# Designing a minibinder for a Megamonas HAD family phosphatase

Target, a HAD family phosphatase from Megamonas: MIKGLIFDMDGLILDTESISNKLLIDIFSKYDINLNEEIISKTIGLEKKKAMKVFEEYLGDNIPIKDIINLHKKVVNDYLEKNGVPVKLGLIELLNYLDEEKIKKVVATSSYRKVAENVLIRANVYNRFDDIICGDEIKESKPSPDIFLKALEKLNLSADEVIVLEDSRMGILAAHRAKIKSIMIPDILPADEETKKLYFKECKSLLDVIHLLKTFN

Starting binder: MTRKELLVQIFFSMLMRDQYEGIRDGEYEKDGDSILFSGPEEAEEKVEQYDKLLEELIEEFMENK

In silico complex, binder last:
């Protein structure tokens, strides 16, 4: 019987990269910025600093790349101040389900407590979690199991009563080493073959986690 | 994805990779210039993920002439 969930924060709860991407697309569209296809052939195999300089050379004479970067940062920060920090698809629905089922919920993050609490408040979900375990409370970062073992202590639950939700290879390995079942919700890239051997299940979104949990109880 | 959309996504991925690299290396101040909330260890994994994504996006772009 599952009695608790442990949530990673970065890439699992927060969805800032999706809005950052969308707002960059909007900037390119609004200012009619077109990247030259030849720039790709010149960036293959370059160090990253050199690749950015190639983009600067190819944006034409209208807009320096540094101005695009600065505008993007400003637009994203303005959005986050006005709208709060967005959350991943299905988070609110999952939190509501866990409340109904009286399943405990904690955050486990490598971020410092002050940063984690601030961003969860800005995401309007801080009070939805029963506790938070932060990077300044542990001695070893992922893939060490320390953070998840600390989370079990705070939950006062055994490993077989808890599931870890994670988006990263290092987090899945940490959960495995803690002997806690994990569900992976990939963020940037799908799981590699080694990671697939370590998690209990993969879900496309936090909505799918609700369906999976219903099969347990 | 159109070729124009692929170029924008390649640029976005390079931008994100560059910002995570800065966090990993301790080059960013925590002043408000960063739009990312990761610590250095998580940033290292993000750099690796964006490097792999960039390879995939560039390959798709080169195949979709």
């Amino acid at each position: 019987m599952i009695k608790g969930l442990i949530f990673d924060m970065d890439g699992l709860i927060l969805d800032t990269e999706s809005i950052s991407n969308k707002l960059l697309i909007d900037i390119f569209s609004k200012y009619d910025i077109n990247l030259n296809e030849e720039i790709i052939s010149k960036t293959i195999g370059l160090e990253k600093k050199k690749a950015m300089k190639v983009f600067e050379e190819y944006l034409g004479d209208n807009i320096p790349i540094k101005d695009i970067i600065n505008l993007h940062k400003k637009v994203v920060n303005d959005y986050l101040e006005k709208n709060g920090v967005p959350v991943k698809l299905g988070l609110i629905e999952l939190l509501n389900y866990l409340d109904e089922e009286k399943i405990k919920k904690v955050v486990a993050t490598s971020s410092y407590r002050k940063v984690a609490e601030n961003v969860l408040i800005r995401a309007n979900v801080y009070n939805r979690f029963d506790d938070i375990i932060c990077g300044d409370e542990i001695k070893e970062s992922k893939p060490s199991p320390d953070i998840f073992l600390k989370a079990l202590e705070k939950l006062n639950l055994s490993a077989d009563e808890v599931i870890v939700l994670e988006d990263s290879r290092m987090g899945i390995l940490a959960a495995h080493r803690a002997k806690i079942k994990s569900i992976m919700i990939p963020d940037i890239l799908p799981a590699d073959e080694e990671t697939k051997k370590l998690y209990f299940k993969e879900c496309k979104s936090l909505l799918d986690v609700i369906h999976l949990l219903k099969t347990f109880n | 994805m159109t070729r124009k959309e692929l170029l924008v996504q390649i640029f976005f991925s390079m931008l994100m990779r560059d910002q995570y690299e800065g966090i990993r290396d301790g080059e960013y101040e925590k002043d408000g210039d960063s739009i990312l909330f990761s610590g250095p260890e998580e940033a290292e994994e993000k750099v690796e993920q964006y490097d792999k994504l960039l390879e995939e996006l560039i390959e798709e772009f080169m195949e979709n002439k």

All structures here, and all judgments of whether binding rises, falls or holds, are computed rather than measured.

## Helix 1 and the middle of helix 2

Q: Which is predicted to bind more strongly, the starting design or its Q9M, S38P, L53F mutant?

A: The starting design, by far, so it remains the working design. Binder M9 cannot keep the glutamine's hydrogen bond to target N21, loop residue P38 finds no steady contact, and F53 meets target I188 and L189 as leucine did. The pose also shifts, and no single mutation can be blamed.

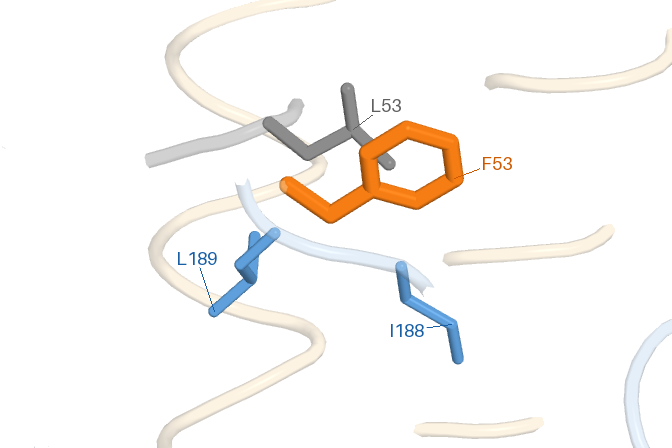
L53F beside target I188 and L189, with the old side chain gray, the new one orange and target residues blue. Only one of the repeated predictions is pictured each time, with dashes for its possible hydrogen bonds; the description keeps to bonds found in a majority of the models.

Q: Is predicted binding stronger or weaker with R17A, K46L and K52R?

A: Much weaker, and the mutant is dropped. In the working design, R17 rests against target K48, K52 against target L189, and K46 forms salt bridges with target D167 and D187. Leucine cannot pair with those acids, a plausible cost, but the mutant has no reliable pose to inspect.

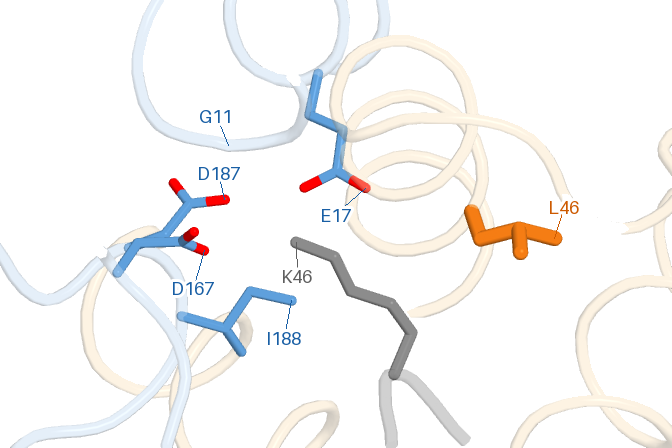
K46L laid onto the earlier pose, near target D167, D187 and I188.

Q: Is the target expected to be held less tightly after V8I, F12H and I58F?

A: No, more tightly, and this becomes the working design. In helix 1, I8 reaches target L24 as well as F28, while H12 keeps the ring's packing and adds hydrogen bonds to target S20 and the N21 backbone. In helix 2, F58 settles against target I40 and I44, which isoleucine only grazed. Any of these could contribute.

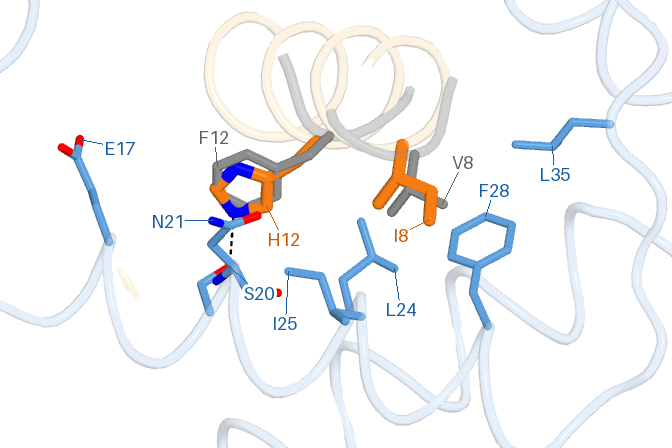
F12H and V8I near target S20, N21, L24 and F28.

Q: Is the M62R mutant a stronger predicted binder than the working design?

A: No, about equivalent, and M62 stays. Arginine gives up most of methionine's packing against target I44, suggesting that this contact near the end of helix 2 matters little.

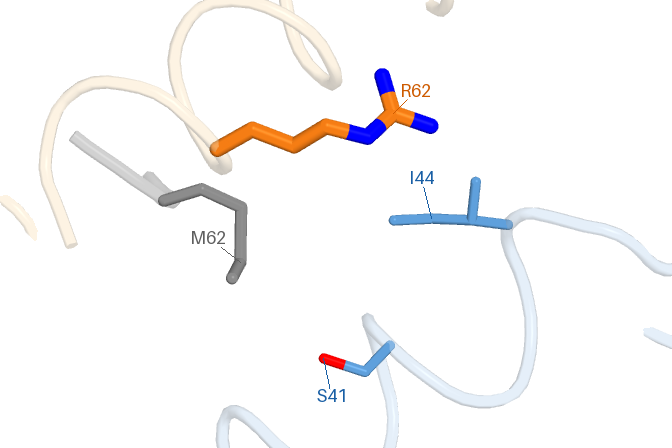
M62R beside target S41 and I44.

## The loop and its neighbouring helices

Q: Do L15I, I35M and E41K reduce predicted binding?

A: Yes, so they are discarded. Binder I15 adds target L24 to its contact with I69, and M35 in the loop adds target H72 and N77 to V76. K41 trades target S141 for backbone hydrogen bonds to G135 and I138. These gains do not explain the decline, though binder G39 does lose its backbone bond to target S111.

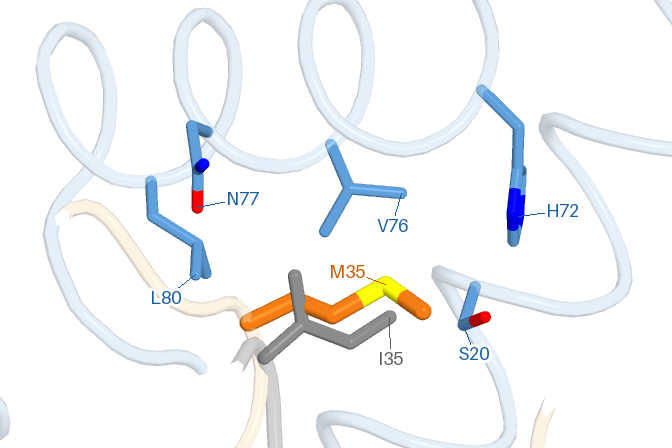
I35M near target H72, V76 and N77.

Q: Which has the higher predicted affinity, the working design or its D18Q, S38R, F58L mutant?

A: The working design, which stays. Position 18 has no steady contact either way, and R38 gains a salt bridge to target D167. However, the pose shifts, L58 leaves target I40 and I44 for K48, A51 and M52, and binder R3 loses its salt bridge to target E37. The rearrangement may cost more than the new charge pair offers.

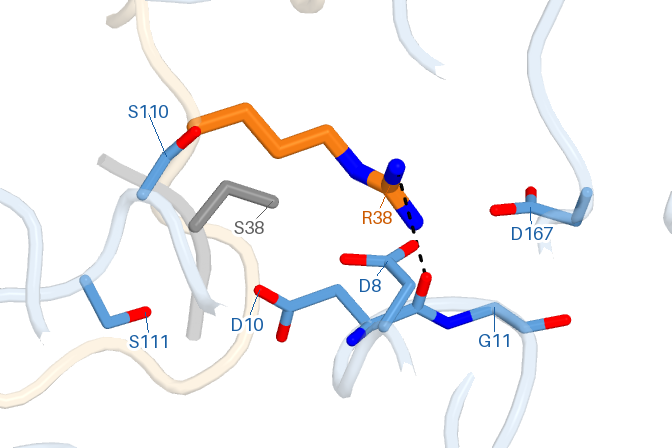
S38R near target D10, S111 and D167.

Q: With L15Y, M16L and K46I, is modelled binding stronger or weaker?

A: Far weaker, and none is kept. Y15 adds contact with target H72, and position 16 moves from target S20 to E17. I46 loses the salt bridges to target D167 and D187 and hardly reaches I188. Leaving those acids unpaired is a likely cause, though it is not isolated.

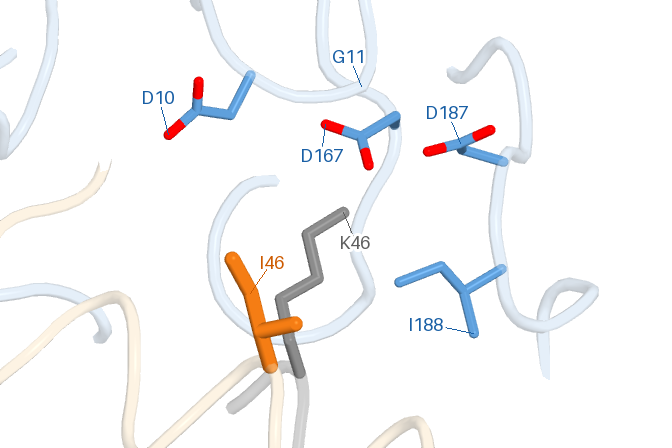
K46I near target D167, D187 and I188.

## Helix 1 and its polar partners

Q: Is the target predicted to be bound less tightly after K4F?

A: Yes, much less tightly, so K4 stays. Lysine only brushes target I33, and phenylalanine only brushes target F28 and I33, which explains little. Elsewhere, binder Q9 loses its hydrogen bond to target N21, so the ring may disturb how helix 1 sits.

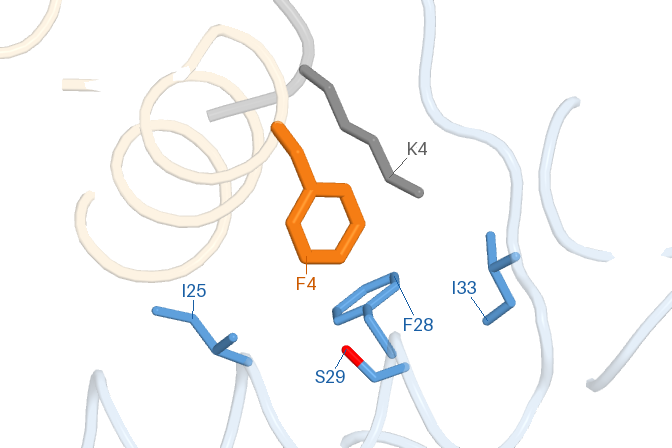
K4F near target F28 and I33.

Q: Do L7A, Q9N and E56D make a stronger predicted binder?

A: No, an equivalent one, and the working design is unchanged. A7 still touches target L35 and I40, and N9's shorter amide preserves the hydrogen bond to target N21. D56 loses only a faint contact with target L189. Keeping the main interactions probably explains the tolerance.

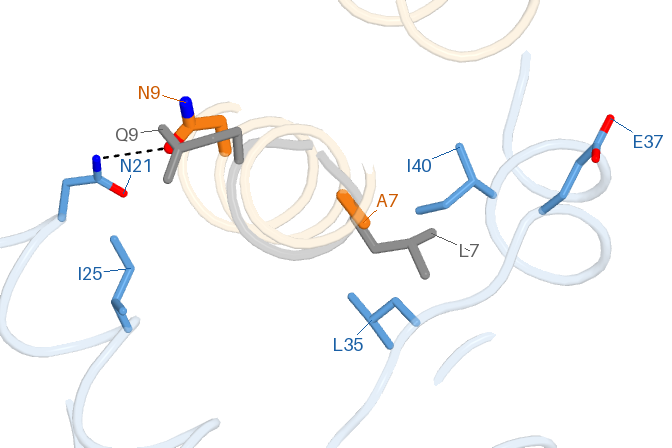
L7A and Q9N near target N21, L35 and I40.

Q: Are H12Y, Y50R and F58L expected to reduce binding?

A: Yes, and they are not kept. Y12 hydrogen-bonds to target E17 and S20 but loses the N21 backbone. R50 forms a salt bridge with target E17, giving up tyrosine's packing there and on I188. L58 keeps target I40 but loses I44. Both mutants containing F58L fare worse, hinting that the larger ring helps, though each carries other mutations.

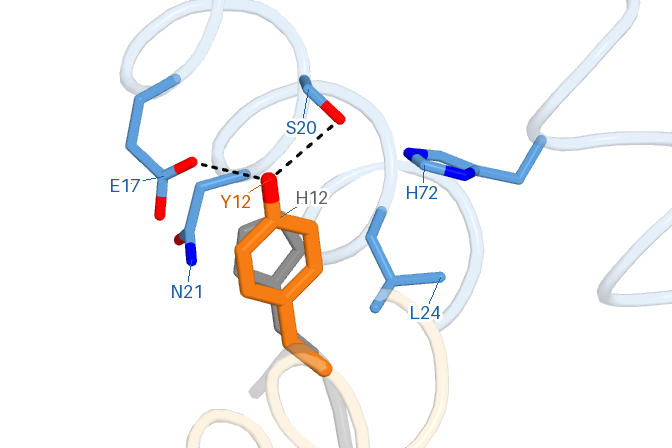
H12Y near target E17, S20, N21 and L24.

Q: Which is modelled as the stronger binder, the working design or its R3K, Y20H, E21L mutant?

A: The working design, which is retained. Despite keeping the positive charge, K3 loses the salt bridge to target E37 and rests on target L35 instead. H20 loses tyrosine's hydrogen bond to target E17, while position 21 has no steady partner either way. Both polar residues may need their original reach.

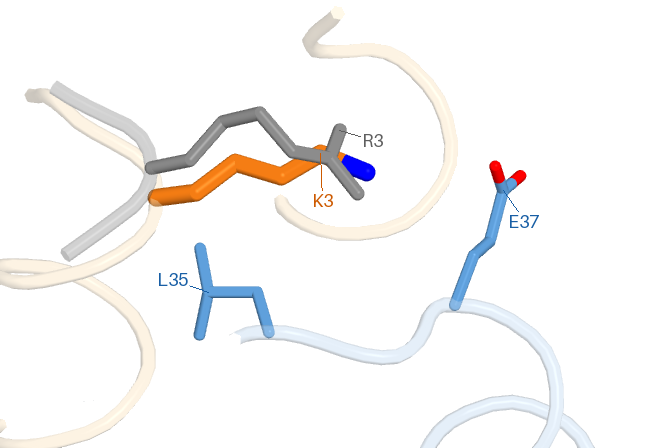
R3K beside target L35 and E37.

Q: Should the Q9L, R17V, K46A mutant be predicted to bind more strongly or more weakly?

A: More weakly, so it is set aside. V17 gains packing on target K48, but L9 cannot hydrogen-bond to target N21, and A46 loses target D167, D187 and I188. Losing these polar interactions probably outweighs the gain.

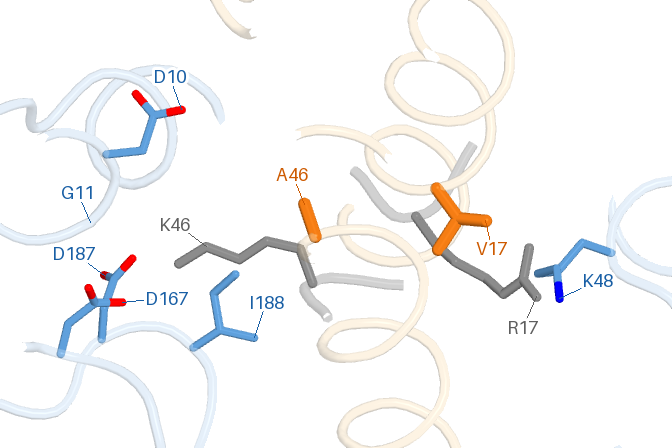
K46A and R17V near target K48, D167, D187 and I188.

## Helix 2 and the edges of the interface

Q: Is the target expected to be bound less tightly after E55D?

A: No, more tightly, and D55 joins the working design. Glutamate has no steady partner here, whereas aspartate forms a salt bridge with target K48. The charge is unchanged, so the shorter side chain probably places it better.

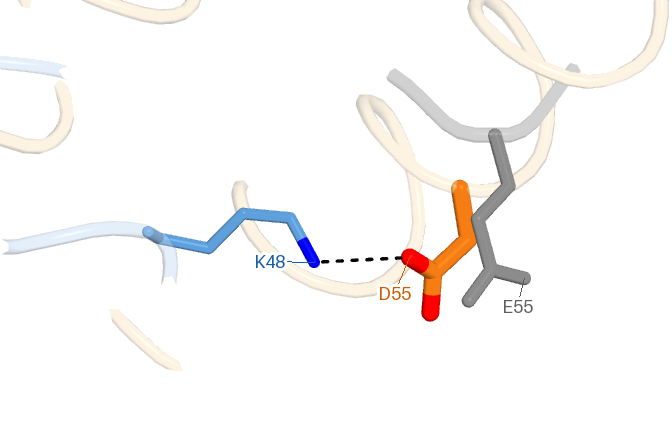
E55D beside target K48.

Q: Is the Q19E, G39H, F61Y mutant a stronger predicted binder than the working design?

A: Yes, and all three mutations carry forward. E19 turns a faint contact with target K73 into a salt bridge. In the loop, H39 packs against target S110 and S111, and its backbone hydrogen bond switches from S111 to target D10. Y61 loses target I44 but keeps I40 and adds a hydrogen bond to E37. Their separate contributions are unknown.

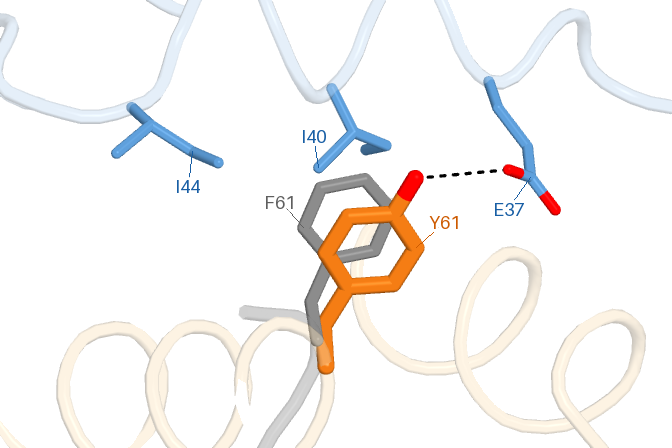
F61Y near target E37, I40 and I44, with the old binder laid onto the new pose.

Q: Do E21S, L36A and L53P lower predicted binding?

A: Yes, sharply, and they are dropped. S21 loses target K49, A36 loses target E17, and P53 keeps only a trace of leucine's packing on target I188 and L189. Proline lacks the backbone NH that a helix needs, so it may distort helix 2 and contribute to the shifted pose.

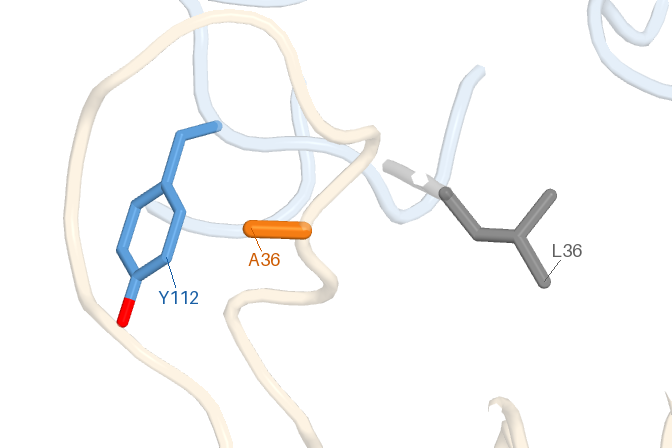
L36A near target Y112, with the old binder laid onto the new pose.

Q: How does L7K rank against the working design in predicted binding?

A: They look equivalent, so L7 stays. Lysine's carbon chain keeps the packing on target L35 and I40, while the residue adds a salt bridge to target E37 and a hydrogen bond to the L35 backbone. With alanine also tolerated in a combined mutant, this position seems permissive.

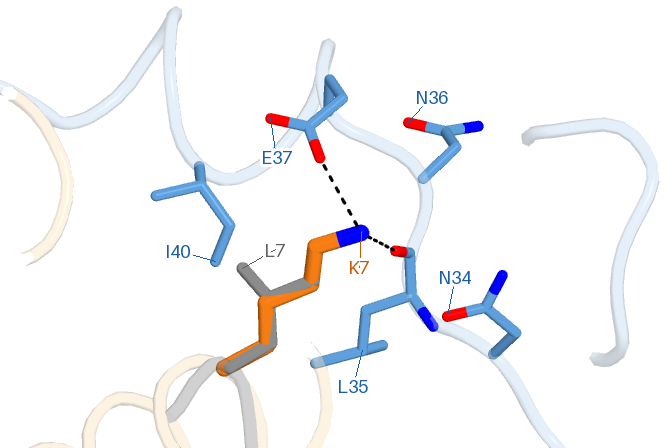
L7K near target L35, E37 and I40.

Q: Is predicted binding stronger or weaker with R3H?

A: Weaker, so R3 stays. Histidine, shorter and mostly uncharged, loses the salt bridge to target E37 and finds no other partner. Together with the R3K mutant, this suggests that arginine's reach and charged group both matter.

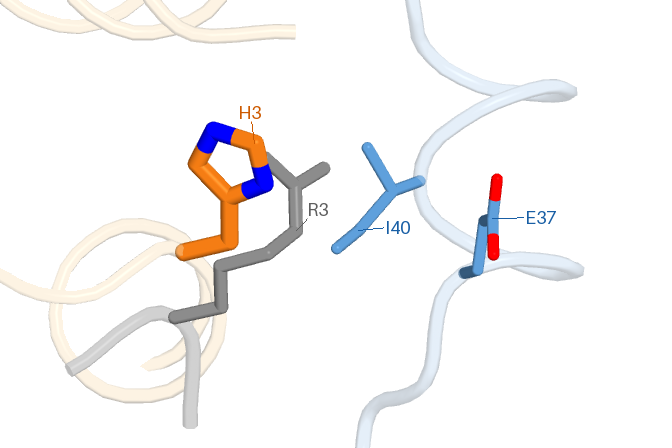
R3H near target E37 and I40.

## What the target wants

The best design carries V8I, F12H, Q19E, G39H, E55D, I58F and F61Y. It has a confidently modelled interface and is predicted to bind far better than the start.

Final binder: MTRKELLIQIFHSMLMRDEYEGIRDGEYEKDGDSILFSHPEEAEEKVEQYDKLLDELFEEYMENK

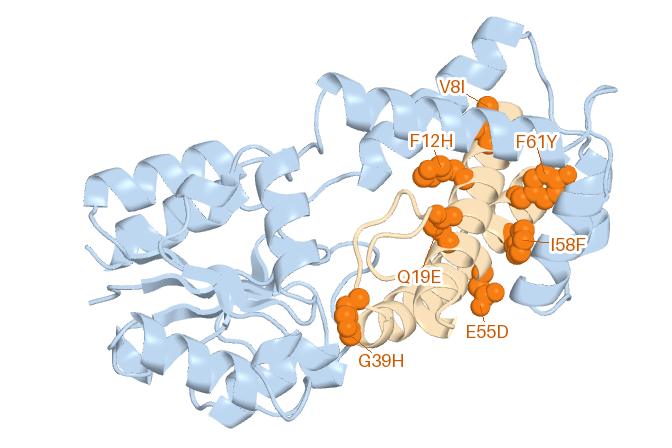
The final complex, with the target pale blue, the binder pale orange and side chains that differ from the start as orange spheres.

The predictions favor a nonpolar core on helix 1, with binder I8, F11, M14 and L15 covering target L24, F28, F55 and I69. Binder F37 anchors the loop, L53 covers target I188 and L189, and rings at binder 58 and 61 meet target I40. F11, M14 and F37 are never mutated, so their importance is inferred from contacts.

Around this core, they favor well-placed polar groups. Mutations made alone support binder R3 for target E37 and binder D55 for target K48. Combined mutants point to binder K46 for target D167 and D187, an amide at 9 for target N21, H12 for target S20 and N21, and E19 for target K73. Binder positions 7 and 62 appear more forgiving.

The predictions argue against phenylalanine at binder position 4 and histidine at 3 and, less directly, against nonpolar residues at 9 or 46, leucine at 58 and proline at 53.